The target is Colicin D immunity protein domain-containing protein.

Target sequence: MFEKIMNYIKEFLEDTPKDIYEFSIILEDALVDDYDEMHNEQPKATEILADETPDICASAEPGMKPDEIEDFKRKLKIEYDKAMKAVV

Starting minibinder: QRNLRATSLEQDGDRFTVRLVDPATGDSITIRFDGSEVVGVESRGLSADEAAAIAAEASRFLALSLRRRPFDEDGRRKLMKIFSFRANLALARQ

Structure prediction before any mutation:
Amino acid sequence: MFEKIMNYIKEFLEDTPKDIYEFSIILEDALVDDYDEMHNEQPKATEILADETPDICASAEPGMKPDEIEDFKRKLKIEYDKAMKAVV
Amino acid sequence: QRNLRATSLEQDGDRFTVRLVDPATGDSITIRFDGSEVVGVESRGLSADEAAAIAAEASRFLALSLRRRPFDEDGRRKLMKIFSFRANLALARQ
């Protein structure tokens, strides 16, 4: 589960769709629904990811401007990189 | 570590009431909102700092979450899961 969620984030960062709002909903819901399984697999990495990423997702709105989308991606990449460094 | 779970989320117009309970201990918190503003907090078995942390987290995310999801039966269940998740995170940060 942890690897699946991290790959989902990575694919988004590599090939960002025009509409990031749907992605933000799906990722926030996945972090909530799958937290326990992810934490069981990667305790520290999951705690790091779950700290800021839900708030990043919750900030997304439909029709975000290009600079707002780039800010969203920048914040998400920071959390992705922090979580990956804590993988055991 | 605490494991709070939302047991109810009730809506009456712009007023919301959420109740969370740790099923292992019976520790609980009830938060009442008017819109996204917290207007009441009642807790049992939690410290004042713990109750305040949960209420602050709940106030911050509620307005965002209501815009993102329809408030129907499916959306209510998702919001209750999010309340549970966010409450436990707020406590872990203490």
């Amino acid at each position: 589960m942890f690897e699946k969620i991290m790959n989902y984030i990575k694919e988004f960062l590599e090939d960002t769709p025009k509409d990031i709002y749907e992605f933000s909903i799906i990722l926030e819901d996945a972090l909530v629904d799958d937290y326990d399984e992810m934490h069981n697999e990667q305790p520290k990495a999951t705690e790091i990811l779950a700290d800021e990423t839900p708030d990043i997702c919750a900030s997304a709105e439909p029709g975000m401007k290009p600079d707002e989308i780039e800010d969203f991606k920048r914040k998400l990449k920071i959390e992705y990189d922090k979580a990956m460094k804590a993988v055991v | 570590q605490r494991n709070l779970r939302a047991t109810s989320l009730e809506q009456d117009g712009d007023r919301f009431t959420v109740r969370l309970v740790d099923p292992a201990t019976g520790d609980s918190i009830t938060i009442r909102f008017d819109g996204s503003e917290v207007v009441g907090v009642e807790s049992r078995g939690l410290s004042a700092d713990e109750a305040a942390a949960i209420a602050a987290e709940a106030s911050r995310f509620l307005a965002l979450s209501l815009r993102r999801r329809p408030f129907d039966e499916d959306g209510r269940r998702k919001l209750m899961k999010i309340f549970s998740f966010r409450a436990n995170l707020a406590l872990a940060r203490q």

Every structure here, and every verdict on binding, is computed rather than measured.

What is the expected effect of mutating the binder's glutamine 1 to serine?

Result: Binding should stay about the same. Neither residue makes a lasting contact with the target from this loop position. The starting design remains the parent, the best design so far, on which the next is built.

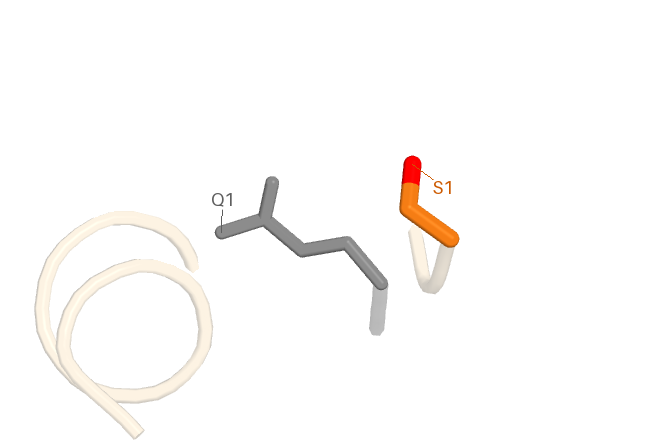
Glutamine 1 to serine, with the old side chain in gray and the new in orange; target residues, blue in close-ups, are too distant to appear here. The close-ups each come from a single predicted structure, whose polar contacts are dashed; some don't hold up in repeat predictions, and the text doesn't count them.

Does changing phenylalanine 85 to tyrosine gain or lose affinity?

Result: The design is predicted to lose affinity. Phe85, on the binder's second helix, nestles against the target's Val32, Tyr35, Ala50 and Pro54. The tyrosine design cannot be placed reliably, but an added hydroxyl may suit this largely nonpolar patch poorly.

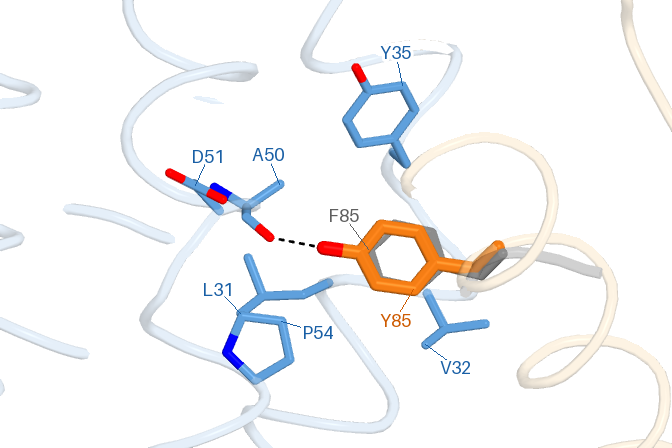
Phenylalanine 85 to tyrosine, near target Val32, Tyr35, Ala50 and Pro54.

Does pairing lysine 81 to leucine with arginine 86 to glutamate help or hurt?

Result: It hurts predicted binding. On the parent's second helix, Lys81 forms a salt bridge with target Asp33, and Arg86 with target Glu28 and Asp55. The new binding mode is uncertain. Removing one positive charge and reversing another probably suits this acidic surface badly, though their effects cannot be separated.

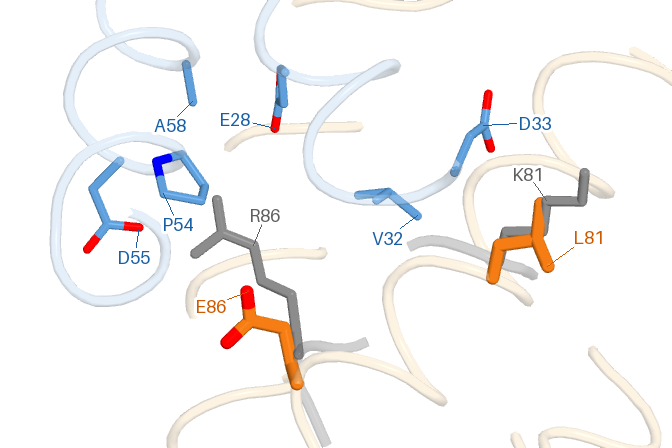
Lysine 81 to leucine and arginine 86 to glutamate, near target Glu28, Asp33 and Asp55.

Can a design with valine 18 to leucine and arginine 93 to lysine out-bind the parent?

Result: Yes, it is predicted to, and it becomes the new parent. Position 18, on the second strand, has no steady target contact before or after. On the second helix, Lys93 keeps arginine's salt bridge with target Asp51 but loses the hydrogen bond to its backbone.

Elsewhere, binder Arg68 trades a hydrogen bond to the target backbone at Ser24 for one at Ala58, binder Arg69 settles against target Ile25, and binder Phe85 leaves target Pro54. These shifts do not clearly explain the gain, and neither mutation can claim it alone.

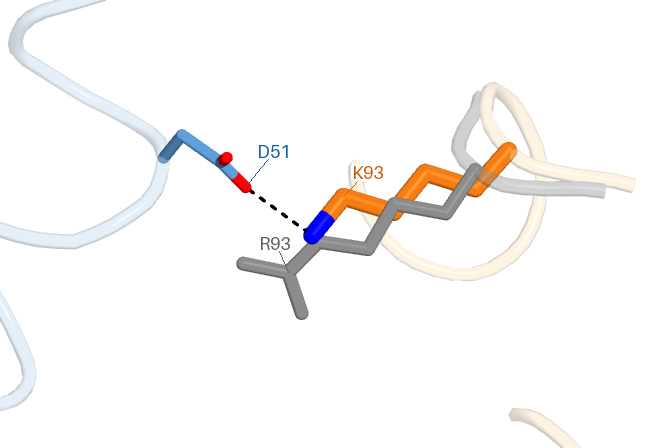
Arginine 93 to lysine, beside target Asp51.

How does binding shift, if at all, with arginine 69 to asparagine?

Result: Predicted binding shifts sharply downward. From the loop between the binder's helices, Arg69 lies against target Ile25 and forms salt bridges with target Glu28 and Asp29. No dependable complex emerges with asparagine, which is probably unable to replace arginine's long reach and broad, charged tip.

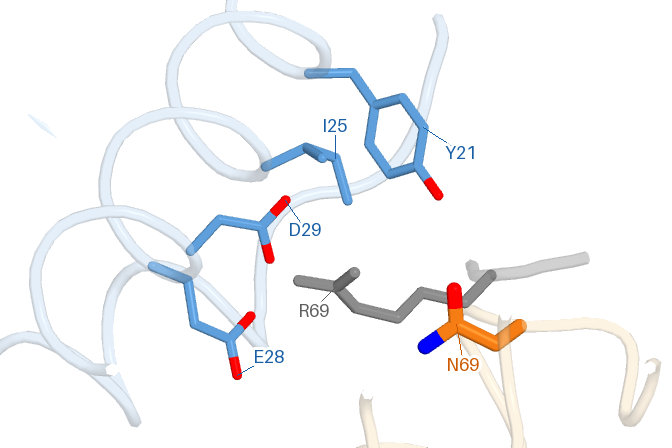
Arginine 69 to asparagine, near target Tyr21, Ile25, Glu28 and Asp29.

Would you expect phenylalanine 85 to glycine to help the binder engage?

Result: No, it should hinder engagement severely. The parent's ring rests on target Val32 and Tyr35, while the glycine design has no trustworthy placement. Deleting the side chain presumably leaves that patch uncovered, and glycine may also loosen the helix.

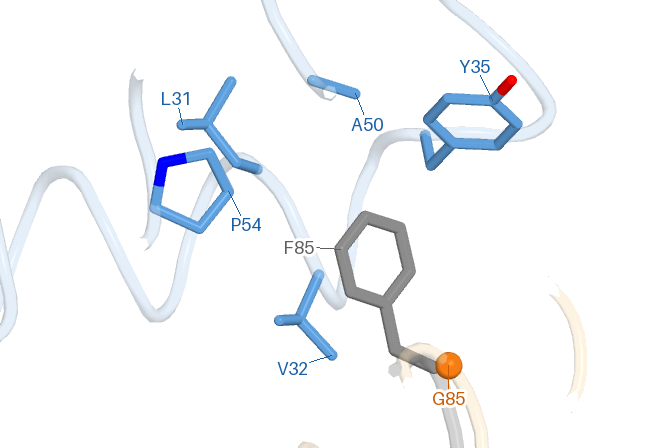
Phenylalanine 85 to glycine, overlaid on the earlier design's pose near target Val32 and Tyr35.

What should isoleucine 82 to glutamine plus phenylalanine 85 to leucine do to binding?

Result: They are expected to diminish it greatly. Both original residues touch target Val32 from the second helix, and Phe85 also meets target Tyr35. The new complex is unresolved. Poorer packing around Val32 is plausible, but either mutation could be responsible.

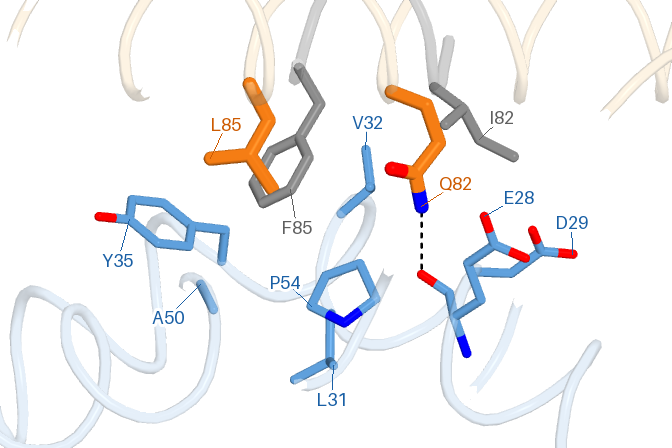
Isoleucine 82 to glutamine and phenylalanine 85 to leucine, near target Asp29, Val32 and Tyr35.

Is affinity gained or lost with arginine 68 to tryptophan?

Result: Modelled affinity is lost. Arg68, on the first helix, pairs with target Glu28 and leans on target Ala58. It also hydrogen-bonds to the target's Ser24 and the backbone of Cys57, Ala58 and Ala60.

Tryptophan keeps only the hydrogen bond from its own backbone to target Tyr21, and lies against the target's Tyr21, Glu61 and Pro62. Binder Phe61 picks up target Ala58, while binder Ile82 loses target Val32. The new packing apparently cannot repay the lost polar network.

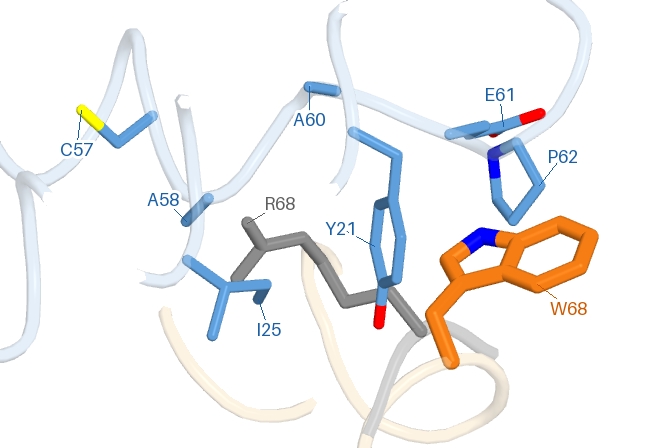
Arginine 68 to tryptophan, near target Tyr21, Ala58, Glu61 and Pro62.

Do arginine 86 to lysine and lysine 93 to phenylalanine together help or hurt?

Result: They are predicted to hurt. Lys86 keeps the salt bridge with target Asp55, but loses the one with target Glu28 and a hydrogen bond to the backbone of target Pro54. Phe93 touches target Asp51 without pairing with its charge. Lost charge pairing at either position could explain the drop.

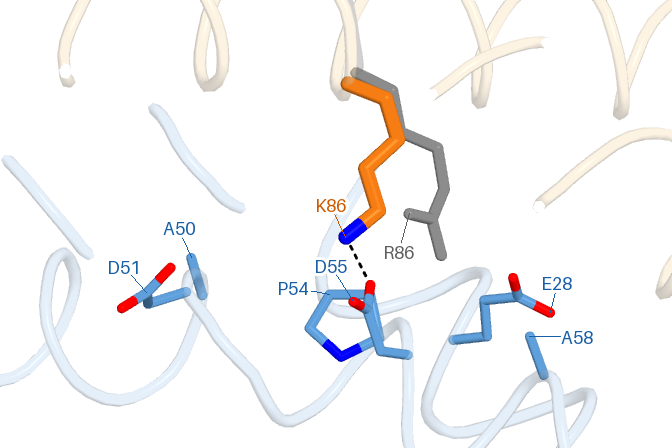
Arginine 86 to lysine, near target Glu28, Pro54 and Asp55.

Can arginine 69 to alanine with lysine 81 to serine beat the parent?

Result: No, its computed binding falls far short. These small, neutral residues cannot reproduce the salt bridges from Arg69 to target Glu28 and Asp29, or from Lys81 to target Asp33. No reliable structure emerges. The loss of Arg69 may be enough, judging by the asparagine design, but this pair does not isolate it.

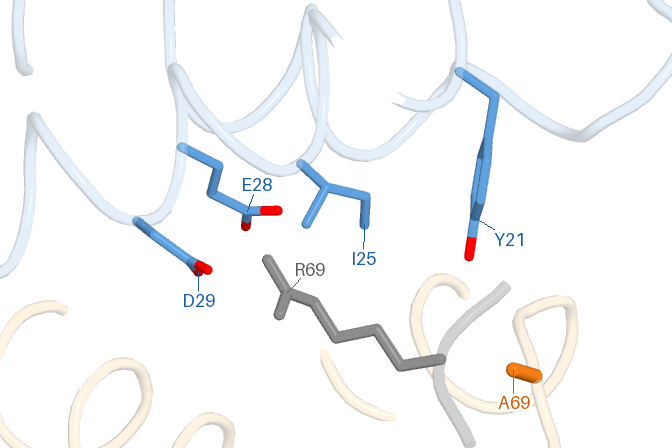
Arginine 69 to alanine, overlaid on the earlier design's pose near target Ile25, Glu28 and Asp29.

Which way, if any, does lysine 78 to asparagine move binding?

Result: Predicted binding moves upward, and this design becomes the parent. Lys78, on the second helix, lies against target Asp29 and forms salt bridges with it and target Asp33. Asn78 only grazes Asp29. The contacts do not explain the improvement, a reminder that a modelled salt bridge is not always worth keeping.

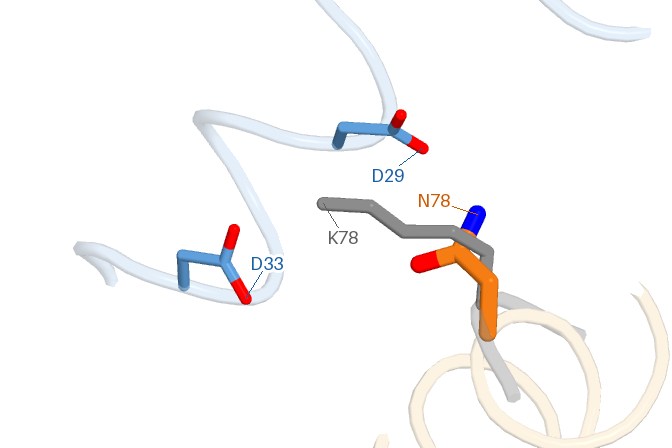
Lysine 78 to asparagine, beside target Asp29 and Asp33.

Should arginine 69 to methionine help the binder engage?

Result: No, it is expected to hinder engagement badly. The design cannot be positioned with confidence. Methionine could in principle mimic arginine's packing against target Ile25, but not its salt bridges with target Glu28 and Asp29, which suggests that length alone is insufficient.

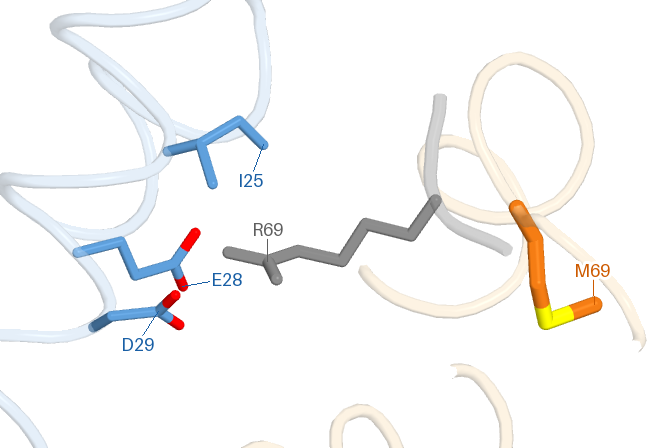
Arginine 69 to methionine, near target Ile25, Glu28 and Asp29.

What effect is expected from isoleucine 82 to histidine?

Result: It is expected to enhance binding greatly, and the mutation joins the parent. Isoleucine touches only target Val32. Histidine keeps that contact, extends across target Glu28 and Asp29, and hydrogen-bonds to Asp29. Its flat, polar ring seems well suited to this border between nonpolar and acidic surface. Glutamine is polar too, but it lacks a ring and appears only alongside a Phe85 mutation.

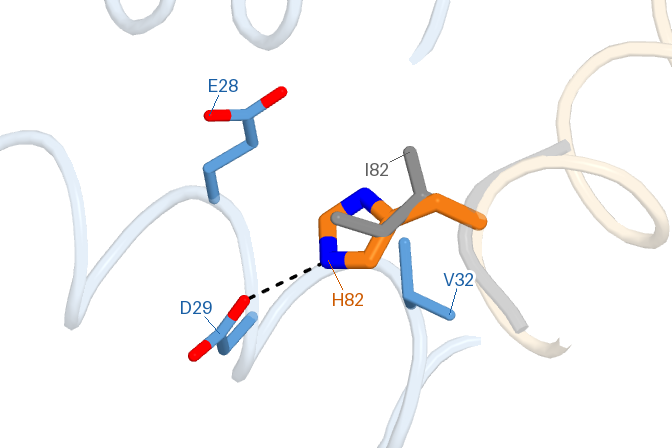
Isoleucine 82 to histidine, near target Glu28, Asp29 and Val32.

Does combining arginine 69 to lysine with phenylalanine 85 to valine gain or lose affinity?

Result: A large loss is predicted. Lysine keeps the charge facing target Glu28 and Asp29 but lacks arginine's forked tip, while valine offers less surface to target Val32 and Tyr35. With paired mutations and no convincing complex, the blame cannot be divided.

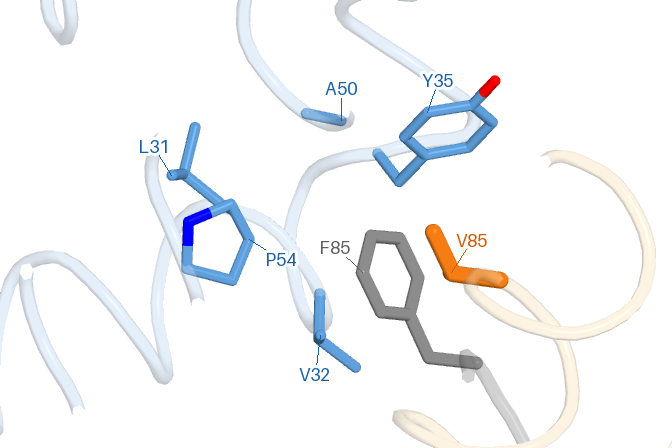
Phenylalanine 85 to valine, near target Leu31, Val32 and Tyr35.

Does leucine 64 to tryptophan help or hurt?

Result: It helps predicted binding and is carried forward. From the first helix, leucine contacts target Ala58. Tryptophan retains that contact and also reaches target Asp55, so its larger ring probably helps by covering more of the target helix.

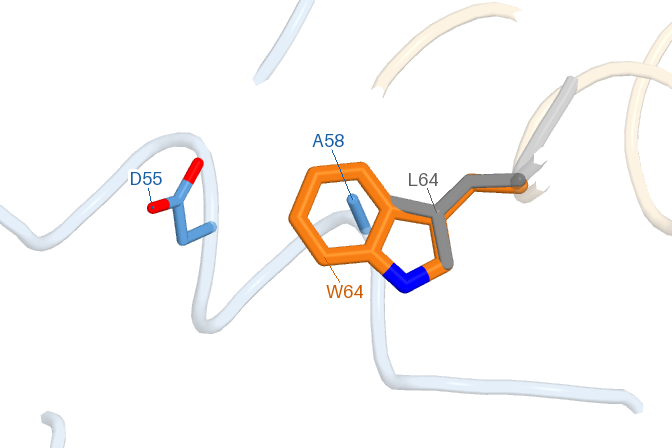
Leucine 64 to tryptophan, beside target Asp55 and Ala58.

Can the arginine 68 to proline design out-bind the parent?

Result: No, it is predicted to fall far short. Proline still touches target Tyr21, but arginine's hydrogen bonds and its salt bridge with target Glu28 vanish. Binder Arg69 also loses its salt bridge with target Asp29, and binder His82 stops packing against that residue while gaining a hydrogen bond to target Glu28. As with tryptophan, the lost network is the likely cause, and proline may also distort the helix.

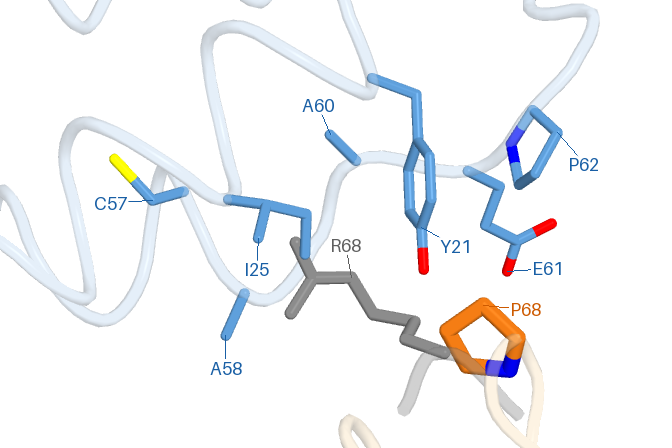
Arginine 68 to proline, near target Tyr21, Cys57, Ala58 and Ala60.

How does binding respond to arginine 67 to threonine together with arginine 69 to lysine?

Result: Computed binding drops steeply. Threonine cannot replace the salt bridge from Arg67, on the first helix, to target Glu61. Lysine may be a poor stand-in for Arg69 at target Glu28 and Asp29, although it is never tested alone and this design's placement is uncertain.

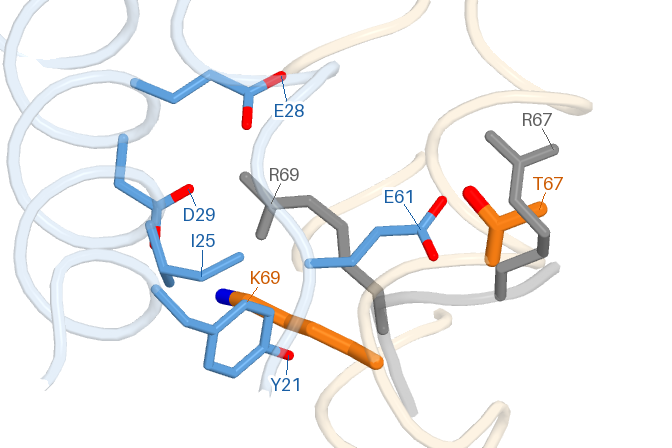
Arginine 67 to threonine and arginine 69 to lysine, overlaid on the earlier design's pose near target Glu28, Asp29 and Glu61.

The best design overall carries valine 18 to leucine, leucine 64 to tryptophan, lysine 78 to asparagine, isoleucine 82 to histidine and arginine 93 to lysine. It is predicted to bind far better than the start, with a confidently modelled interface in which Asn78 now hydrogen-bonds to target Asp29.

Final sequence: QRNLRATSLEQDGDRFTLRLVDPATGDSITIRFDGSEVVGVESRGLSADEAAAIAAEASRFLAWSLRRRPFDEDGRRNLMKHFSFRANLALAKQ

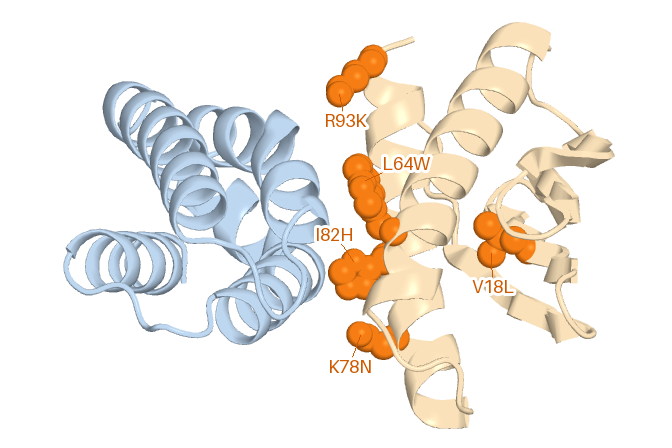
The final complex, with the target in pale blue, the binder in pale orange and the mutated side chains as orange spheres.

For this acidic site, the predictions favor well-placed positive charge. They favor arginine at binder position 68, reaching the target's Ser24, Glu28 and backbone around Ala58, and at 69, spanning target Glu28 and Asp29. The binder's Arg60, Arg67, Lys81, Arg86 and Lys93 add salt bridges whose individual worth is untested. Position 78 is an exception, preferring neutral asparagine to lysine.

The predictions also favor rings: phenylalanine at 85 against target Val32 and Tyr35, histidine at 82 where target Val32 meets Glu28 and Asp29, and tryptophan at 64 over target Asp55 and Ala58. They argue against replacing Arg68 or Arg69, shrinking Phe85 or giving it a hydroxyl, and stripping positive charge from positions 81 and 86 together.